The target is a DUF4288 domain-containing protein from Kangiellaceae.

Target sequence: MKVFVIETHLLGGEQDHGVFECQENAQKYIEQNDSLHGSPEVLQLTVIGHIEQIGVVYAASSYDAEQDLLFFESVYGNRDDAQQAAGANGLVLRRKIIKKSDF

Starting minibinder sequence: HVPEEDKDQIIDWLIEIVNAIEENKDEEAEEVLRELRALGRKYGLKEVLMNAPFIYHIAYVLRNGGGVEPEEARELIDEHIEEAAKALN

All structures and binding changes described here are computed predictions, not experimental observations.

## Mutant 1: positions 24 and 80

Checked in silico, N to Q at position 24 with H to F at position 80 looks like a wash. Binder Q24 only grazes target S35, as the asparagine does, while F80 in helix 4 settles against target L91, which the histidine hardly reaches. Elsewhere, hydrogen bonds to target D16 and Q67 are lost, which may offset the added packing. The starting design remains the running best.

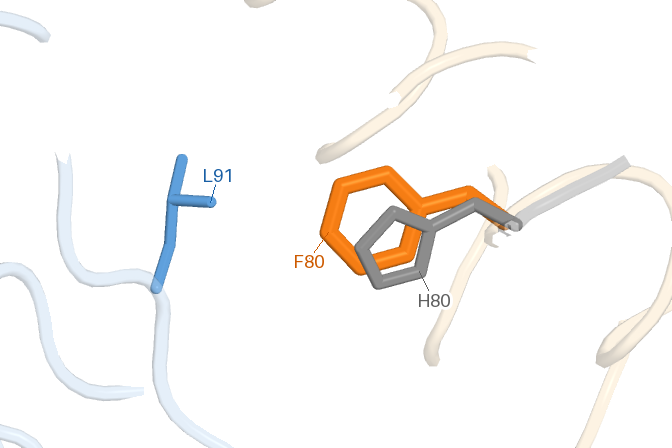
H to F at position 80 beside target L91, with the old side chain in gray, the new one in orange and target residues in blue. Throughout, dashed lines are the polar contacts of just the one model drawn; the text counts only contacts that most of the models share.

## Mutant 2: positions 30 and 67

With E to Y at position 30 and G to H at position 67, predicted engagement of the target wanes sharply. In the running best, E30 rests on target L11, and G67 makes a backbone-to-backbone hydrogen bond with target K96. The mutant cannot be placed reliably on the target. The loop may need glycine's flexibility, but either substitution could be responsible, and neither is kept.

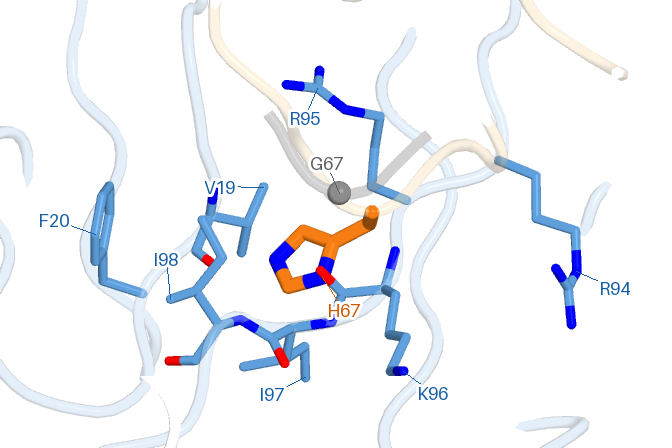
G to H at position 67, overlaid on the earlier design's pose, near target R95, K96 and I98.

## Mutant 3: positions 57 and 65

Following H to G at position 57 and G to N at position 65, computed affinity falls far below that of the running best. Binder H57 hydrogen-bonds to target Q15 and D16 and lies against target L70 and L91, whereas binder G65 only brushes the target. No dependable pose emerges for the mutant. Glycine at 57 removes a well-connected side chain and may loosen helix 3, although its effect is not isolated.

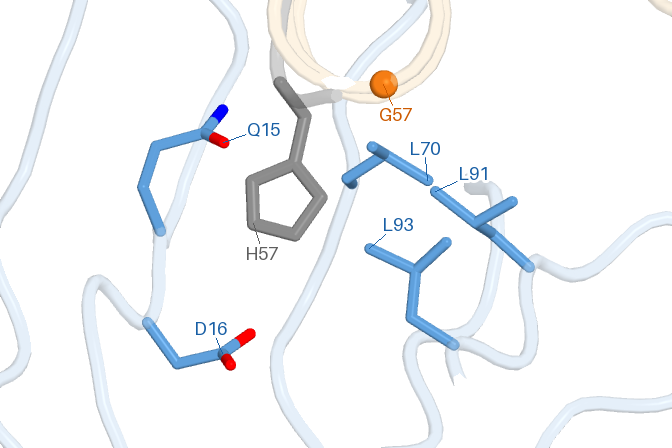
H to G at position 57, overlaid on the earlier design's pose, among target Q15, D16, L70, L91 and L93.

## Mutant 4: position 50

The binder bearing M to R at position 50 is predicted to stick to the target better than the running best. Both side chains reach from helix 3 to target Y63 and N89, so the contacts do not explain the gain. Arginine keeps a long stem for packing and adds a positive charge, which may suit this acidic target. R50 is carried forward.

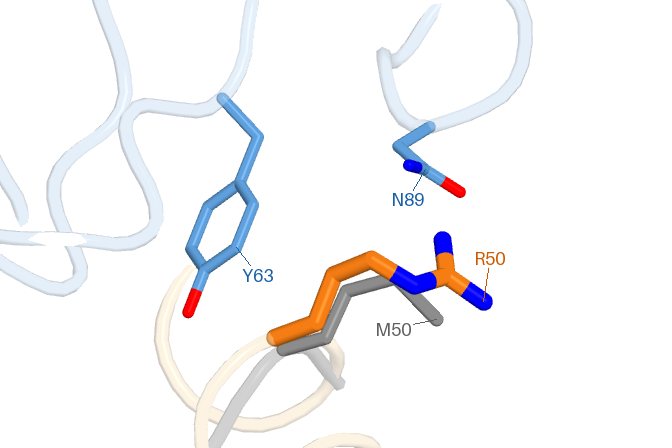
M to R at position 50, with target Y63 and N89.

## Mutant 5: position 50

After R to I at position 50, the binder is expected to lose affinity relative to the running best. Isoleucine still meets target Y63 and N89, and binder F54 gains contact with target N89. A short, branched, uncharged side chain seems a poor replacement for arginine even with the same partners. R50 stays.

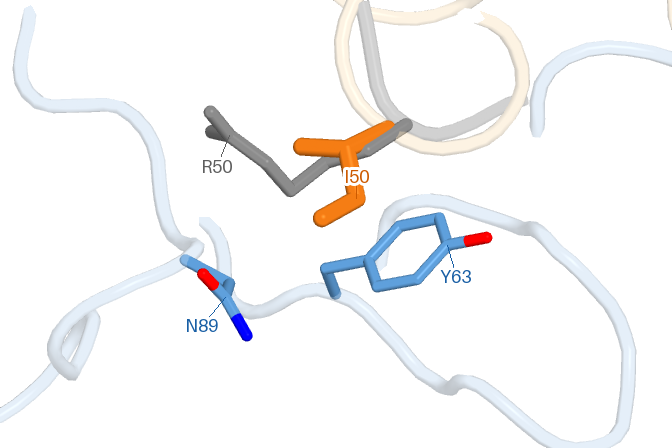
R to I at position 50, next to target Y63 and N89.

## Mutant 6: position 64

Checked in silico, N to L at position 64 looks like a downgrade. This helix 3 position keeps its backbone hydrogen bond to target Y29, and leucine adds packing against target H17 and L36. However, binder R41, H57 and I58 lose contacts with target Q67, D16 and L93, respectively. The local gain may come at the expense of the wider fit.

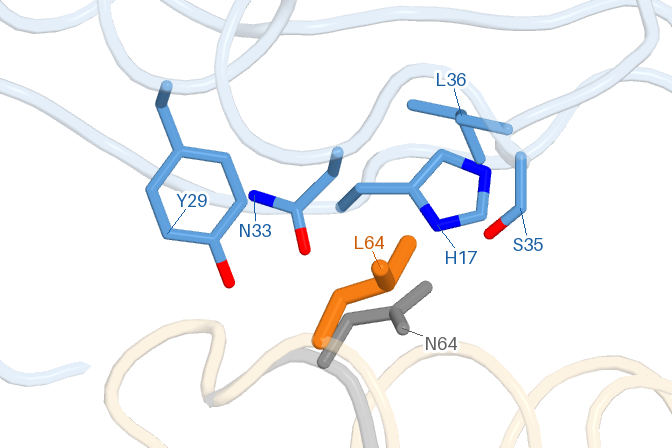
N to L at position 64, near target H17, Y29 and L36.

## Mutant 7: position 60

With Y to H at position 60, modelled engagement of the target persists essentially unchanged. Either ring leans from helix 3 onto target L10, suggesting that this contact needs neither tyrosine's full size nor its hydroxyl. The running best retains Y60.

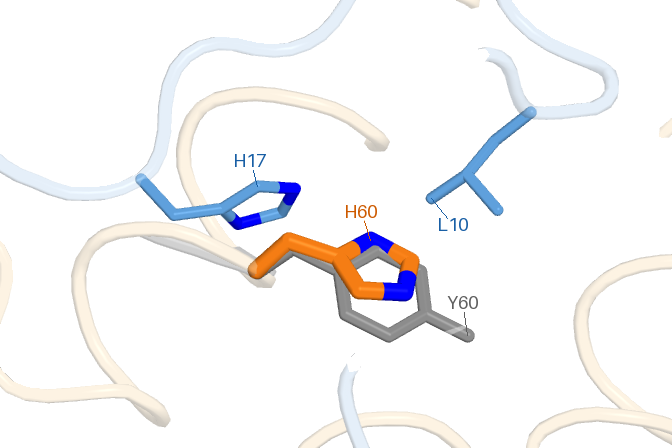
Y to H at position 60, beside target L10 and H17.

## Mutant 8: positions 61 and 76

Following V to F at position 61 and L to R at position 76, predicted affinity decreases steeply from that of the running best. Beforehand, binder V61 sits against target R95, and binder L76 in helix 4 skims target L93. The mutant's binding pose is uncertain. A bulky ring could crowd the interface, or arginine could put charge in a nonpolar spot, but the two effects cannot be separated.

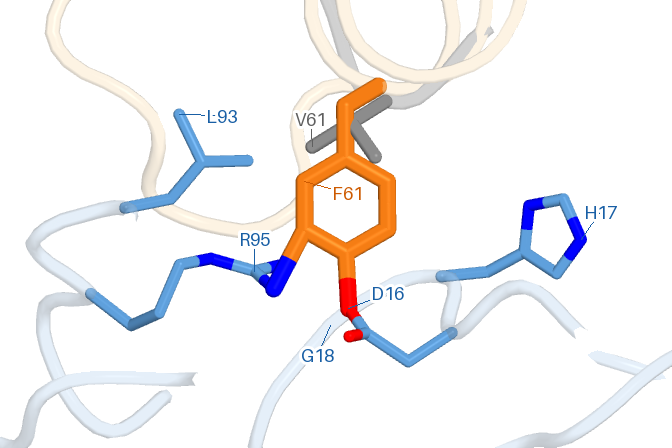
V to F at position 61, near target D16, H17, L93 and R95.

## Mutant 9: position 56

The binder bearing Y to F at position 56 is predicted to hold the target about as well as the running best. The helix 3 ring stays on target L10 but no longer touches target G12. The hydroxyl appears dispensable, though removing it brings no clear benefit, and Y56 stays.

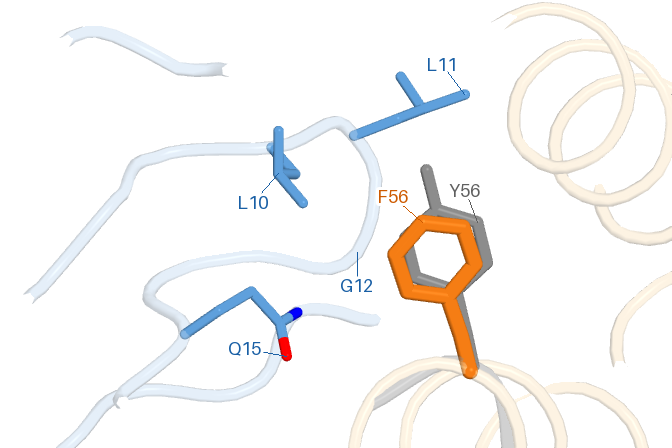
Y to F at position 56, with target L10, L11, G12 and Q15.

## Mutant 10: position 62

After L to D at position 62, the binder is expected to gain affinity over the running best. Neither residue at this helix 3 position makes lasting contact with the target, but binder V68 in the following loop now rests on target L93. The effect is presumably indirect, perhaps through a shift in that loop. D62 is carried forward alongside R50.

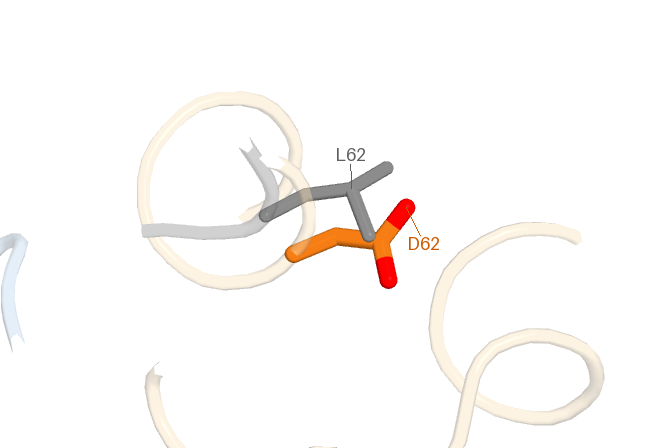
L to D at position 62, with no target residue close enough to draw.

## Mutant 11: positions 50 and 65

Checked in silico, R to Q at position 50 with G to Y at position 65 looks like a major downgrade. Binder Q50 stays against target Y63 and hydrogen-bonds to the backbone of target N89. Binder Y65 covers target H17, G18, F20 and Y29, far more surface than glycine reaches. Yet other contacts disappear, including the backbone bond from binder G67 to target K96. Lost charge at 50, a distorted loop, or both may outweigh the new packing.

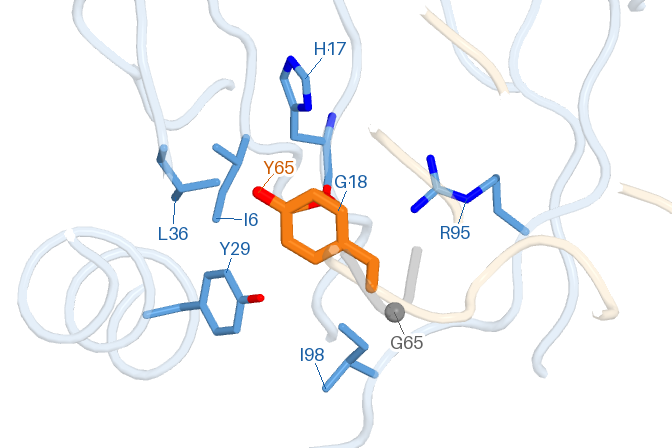
G to Y at position 65, among target H17, G18, Y29 and I98.

## Mutant 12: positions 37 and 50

With R to L at position 37 and R to Y at position 50, computed engagement of the target weakens greatly. Binder L37 in helix 2 touches target D68 but cannot donate arginine's hydrogen bond to that residue's backbone. Binder Y50 keeps target Y63 and N89 as partners and adds a hydrogen bond to the latter's backbone, while binder G67 loses its bond to target K96. Removing positive charge near an acidic surface is a plausible cause, with neither substitution singled out.

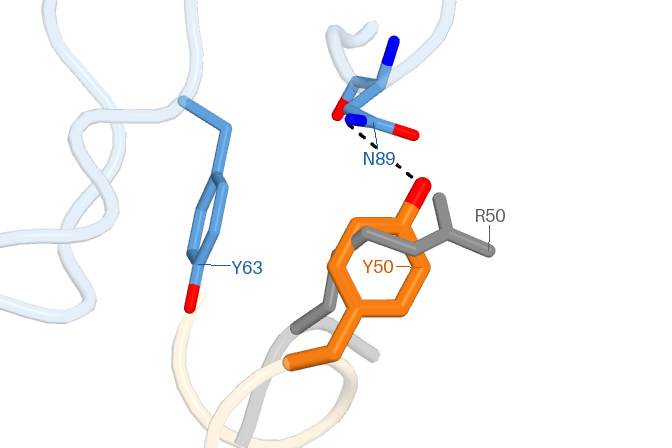
R to Y at position 50, beside target Y63 and N89.

## Mutant 13: positions 57 and 64

Following H to Y at position 57 and N to D at position 64, modelled affinity drops far below that of the running best. Binder Y57 preserves the hydrogen bond to target D16 and spreads onto target Q15, L91 and L93, while binder I58 loses its hold on that last leucine. Binder D64 still bonds to target H17 but no longer to the backbone of target D16. The larger ring may displace its neighbour, or the new carboxylate may be unwelcome near target D16.

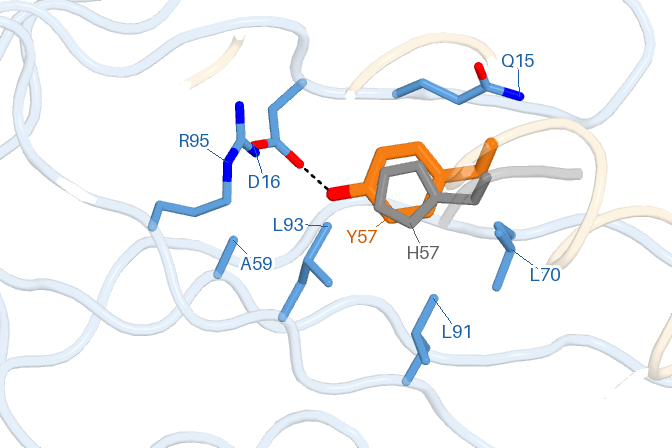
H to Y at position 57, among target Q15, D16, L70, L91 and L93.

## Mutant 14: positions 30 and 64

The binder bearing E to K at position 30 and N to A at position 64 is predicted to stick less well than the running best. Binder K30 lies against target L11, where the glutamate only grazes target L10. Binder A64 touches target H17 and bonds through its backbone to target Y29, but lacks asparagine's hydrogen bonds to target D16 and H17. Their loss may explain the decline, though the charge reversal at 30 could contribute.

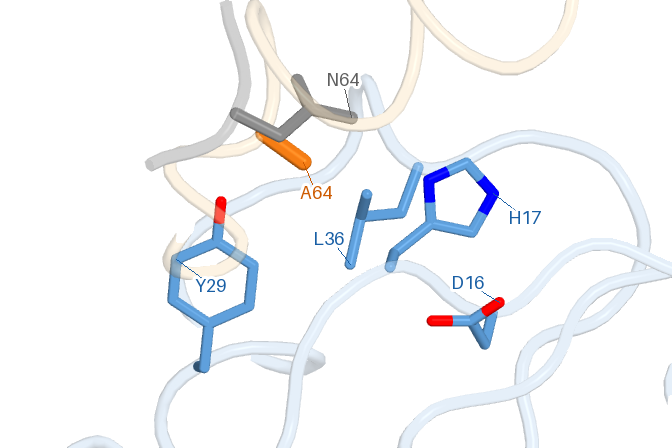
N to A at position 64, with target D16, H17, Y29 and L36.

## Mutant 15: position 50

After R to M at position 50, the binder is expected to show a loss in affinity relative to the running best. Restoring the starting residue preserves contact with target Y63 and N89, while binder P53 slips off target L70. Arginine thus outperforms methionine in the predictions both with and without binder D62, consistent with a role for its charge.

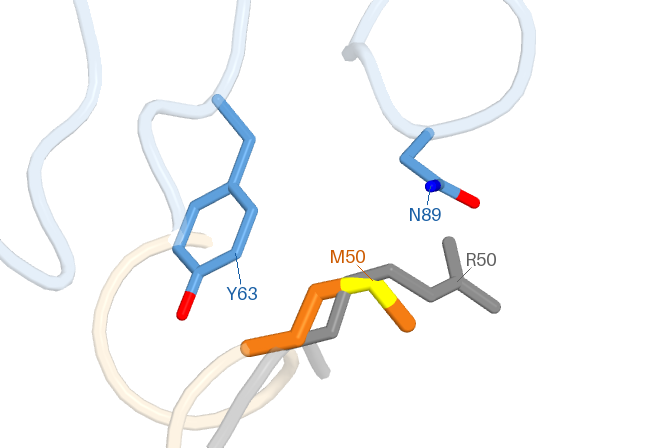
R to M at position 50, near target Y63 and N89.

## Mutant 16: positions 27 and 53

Checked in silico, E to K at position 27 with P to L at position 53 looks like an upgrade. Position 27 in helix 2 has no persistent target contact either way. In helix 3, proline touches only target L70, whereas leucine also reaches target G12, Y63, D68 and L69. The salt bridge with target D68 passes from binder R41 to R37. Better filling of this patch is the likelier explanation, but the substitutions are not tested apart. Both are carried forward.

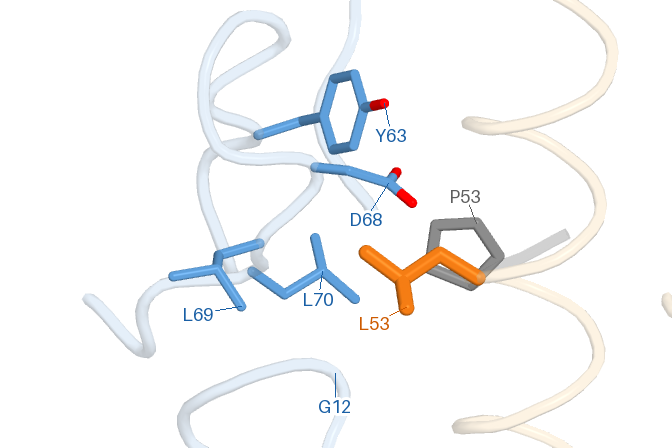
P to L at position 53, among target G12, Y63, D68, L69 and L70.

## Mutant 17: position 37

With R to Y at position 37, predicted engagement of the target wanes severely. Arginine hydrogen-bonds to the backbones of target L11 and D68 and forms a salt bridge with the latter. Tyrosine keeps the backbone bond to target D68 but merely rests against target L11, and more distant bonds to target H37 and K96 vanish. Binder R41 regains its salt bridge without rescuing the mutant, suggesting that a charged hydrogen-bond donor matters specifically at 37.

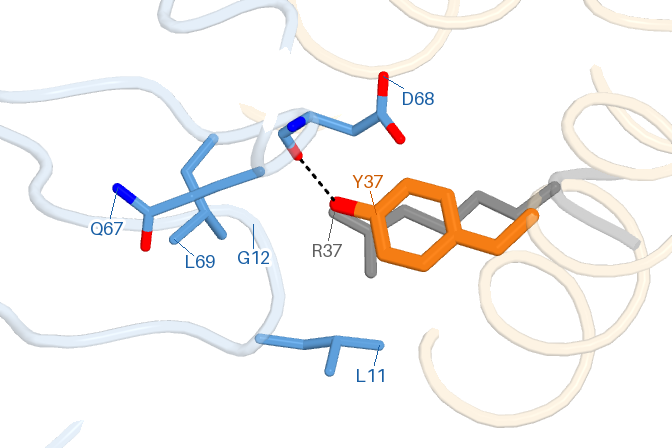
R to Y at position 37, near target L11, Q67 and D68.

## Mutant 18: position 38

Following A to E at position 38, computed affinity is maintained at about the level of the running best. Although it neighbours binder R37 in helix 2, this position has no stable contact with the target before or after, which probably explains why it tolerates a charge. A38 stays.

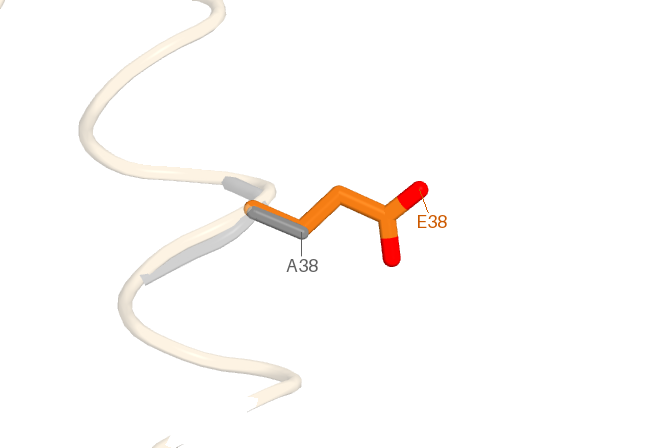
A to E at position 38, with no target residue near enough to show.

## Mutant 19: positions 50 and 66

The binder bearing R to E at position 50 and G to E at position 66 is predicted to stick far worse than the running best. Binder E50 keeps contact with target Y63 but loses target N89. Binder E66 retains the backbone bond to target R95 and adds hydrogen bonds to target H17 and Y29, yet binder I58 and V68 come away from target L93. Charge reversal at 50 and loss of a loop glycine are both plausible causes, and neither substitution is kept.

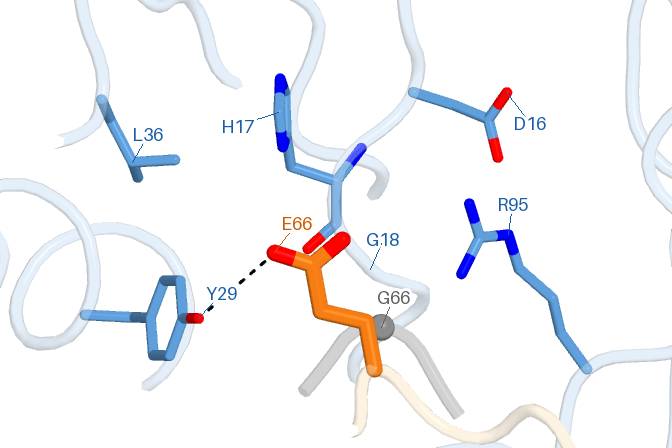
G to E at position 66, near target H17, Y29 and R95.

## The final design

The overall best is mutant 16, which has a confidently modelled interface and is predicted to bind far better than the start. It carries E to K at position 27, M to R at position 50, P to L at position 53 and L to D at position 62.

Final sequence: HVPEEDKDQIIDWLIEIVNAIEENKDKEAEEVLRELRALGRKYGLKEVLRNALFIYHIAYVDRNGGGVEPEEARELIDEHIEEAAKALN

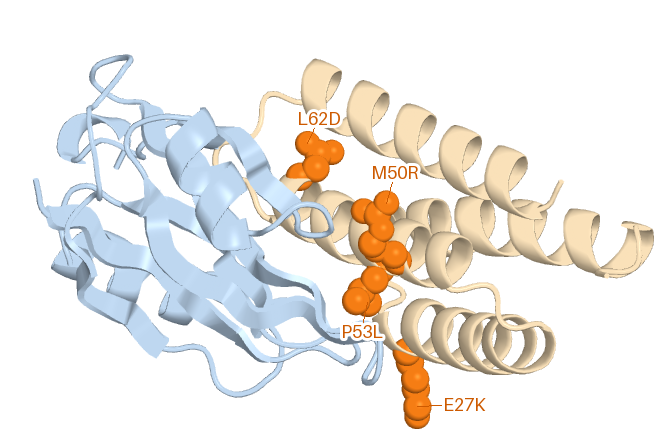
The whole final complex, with the target in pale blue, the binder in pale orange and side chains that differ from the start as orange spheres.

## What this target wants

The predictions favor a nonpolar face on helix 3, with binder L53, F54 and I58 covering the patch around target Y63, L70, L91 and L93. Rings at 56 and 60 meet target L10 and allow some variation. Around this face, the favored side chains are arginine at 37 for target L11 and D68, arginine at 50 for target Y63 and N89, and the hydrogen-bonding binder residues H57 and N64. Aspartate at 62 appears to help indirectly.

The predictions argue against replacing either arginine or, on the evidence of paired substitutions, adding side chains to the glycines at 65 to 67, in the loop whose backbone bonds to target R95 and K96. They also disfavor extra bulk that gains local contact while loosening that loop or the packing of binder I58 against target L93.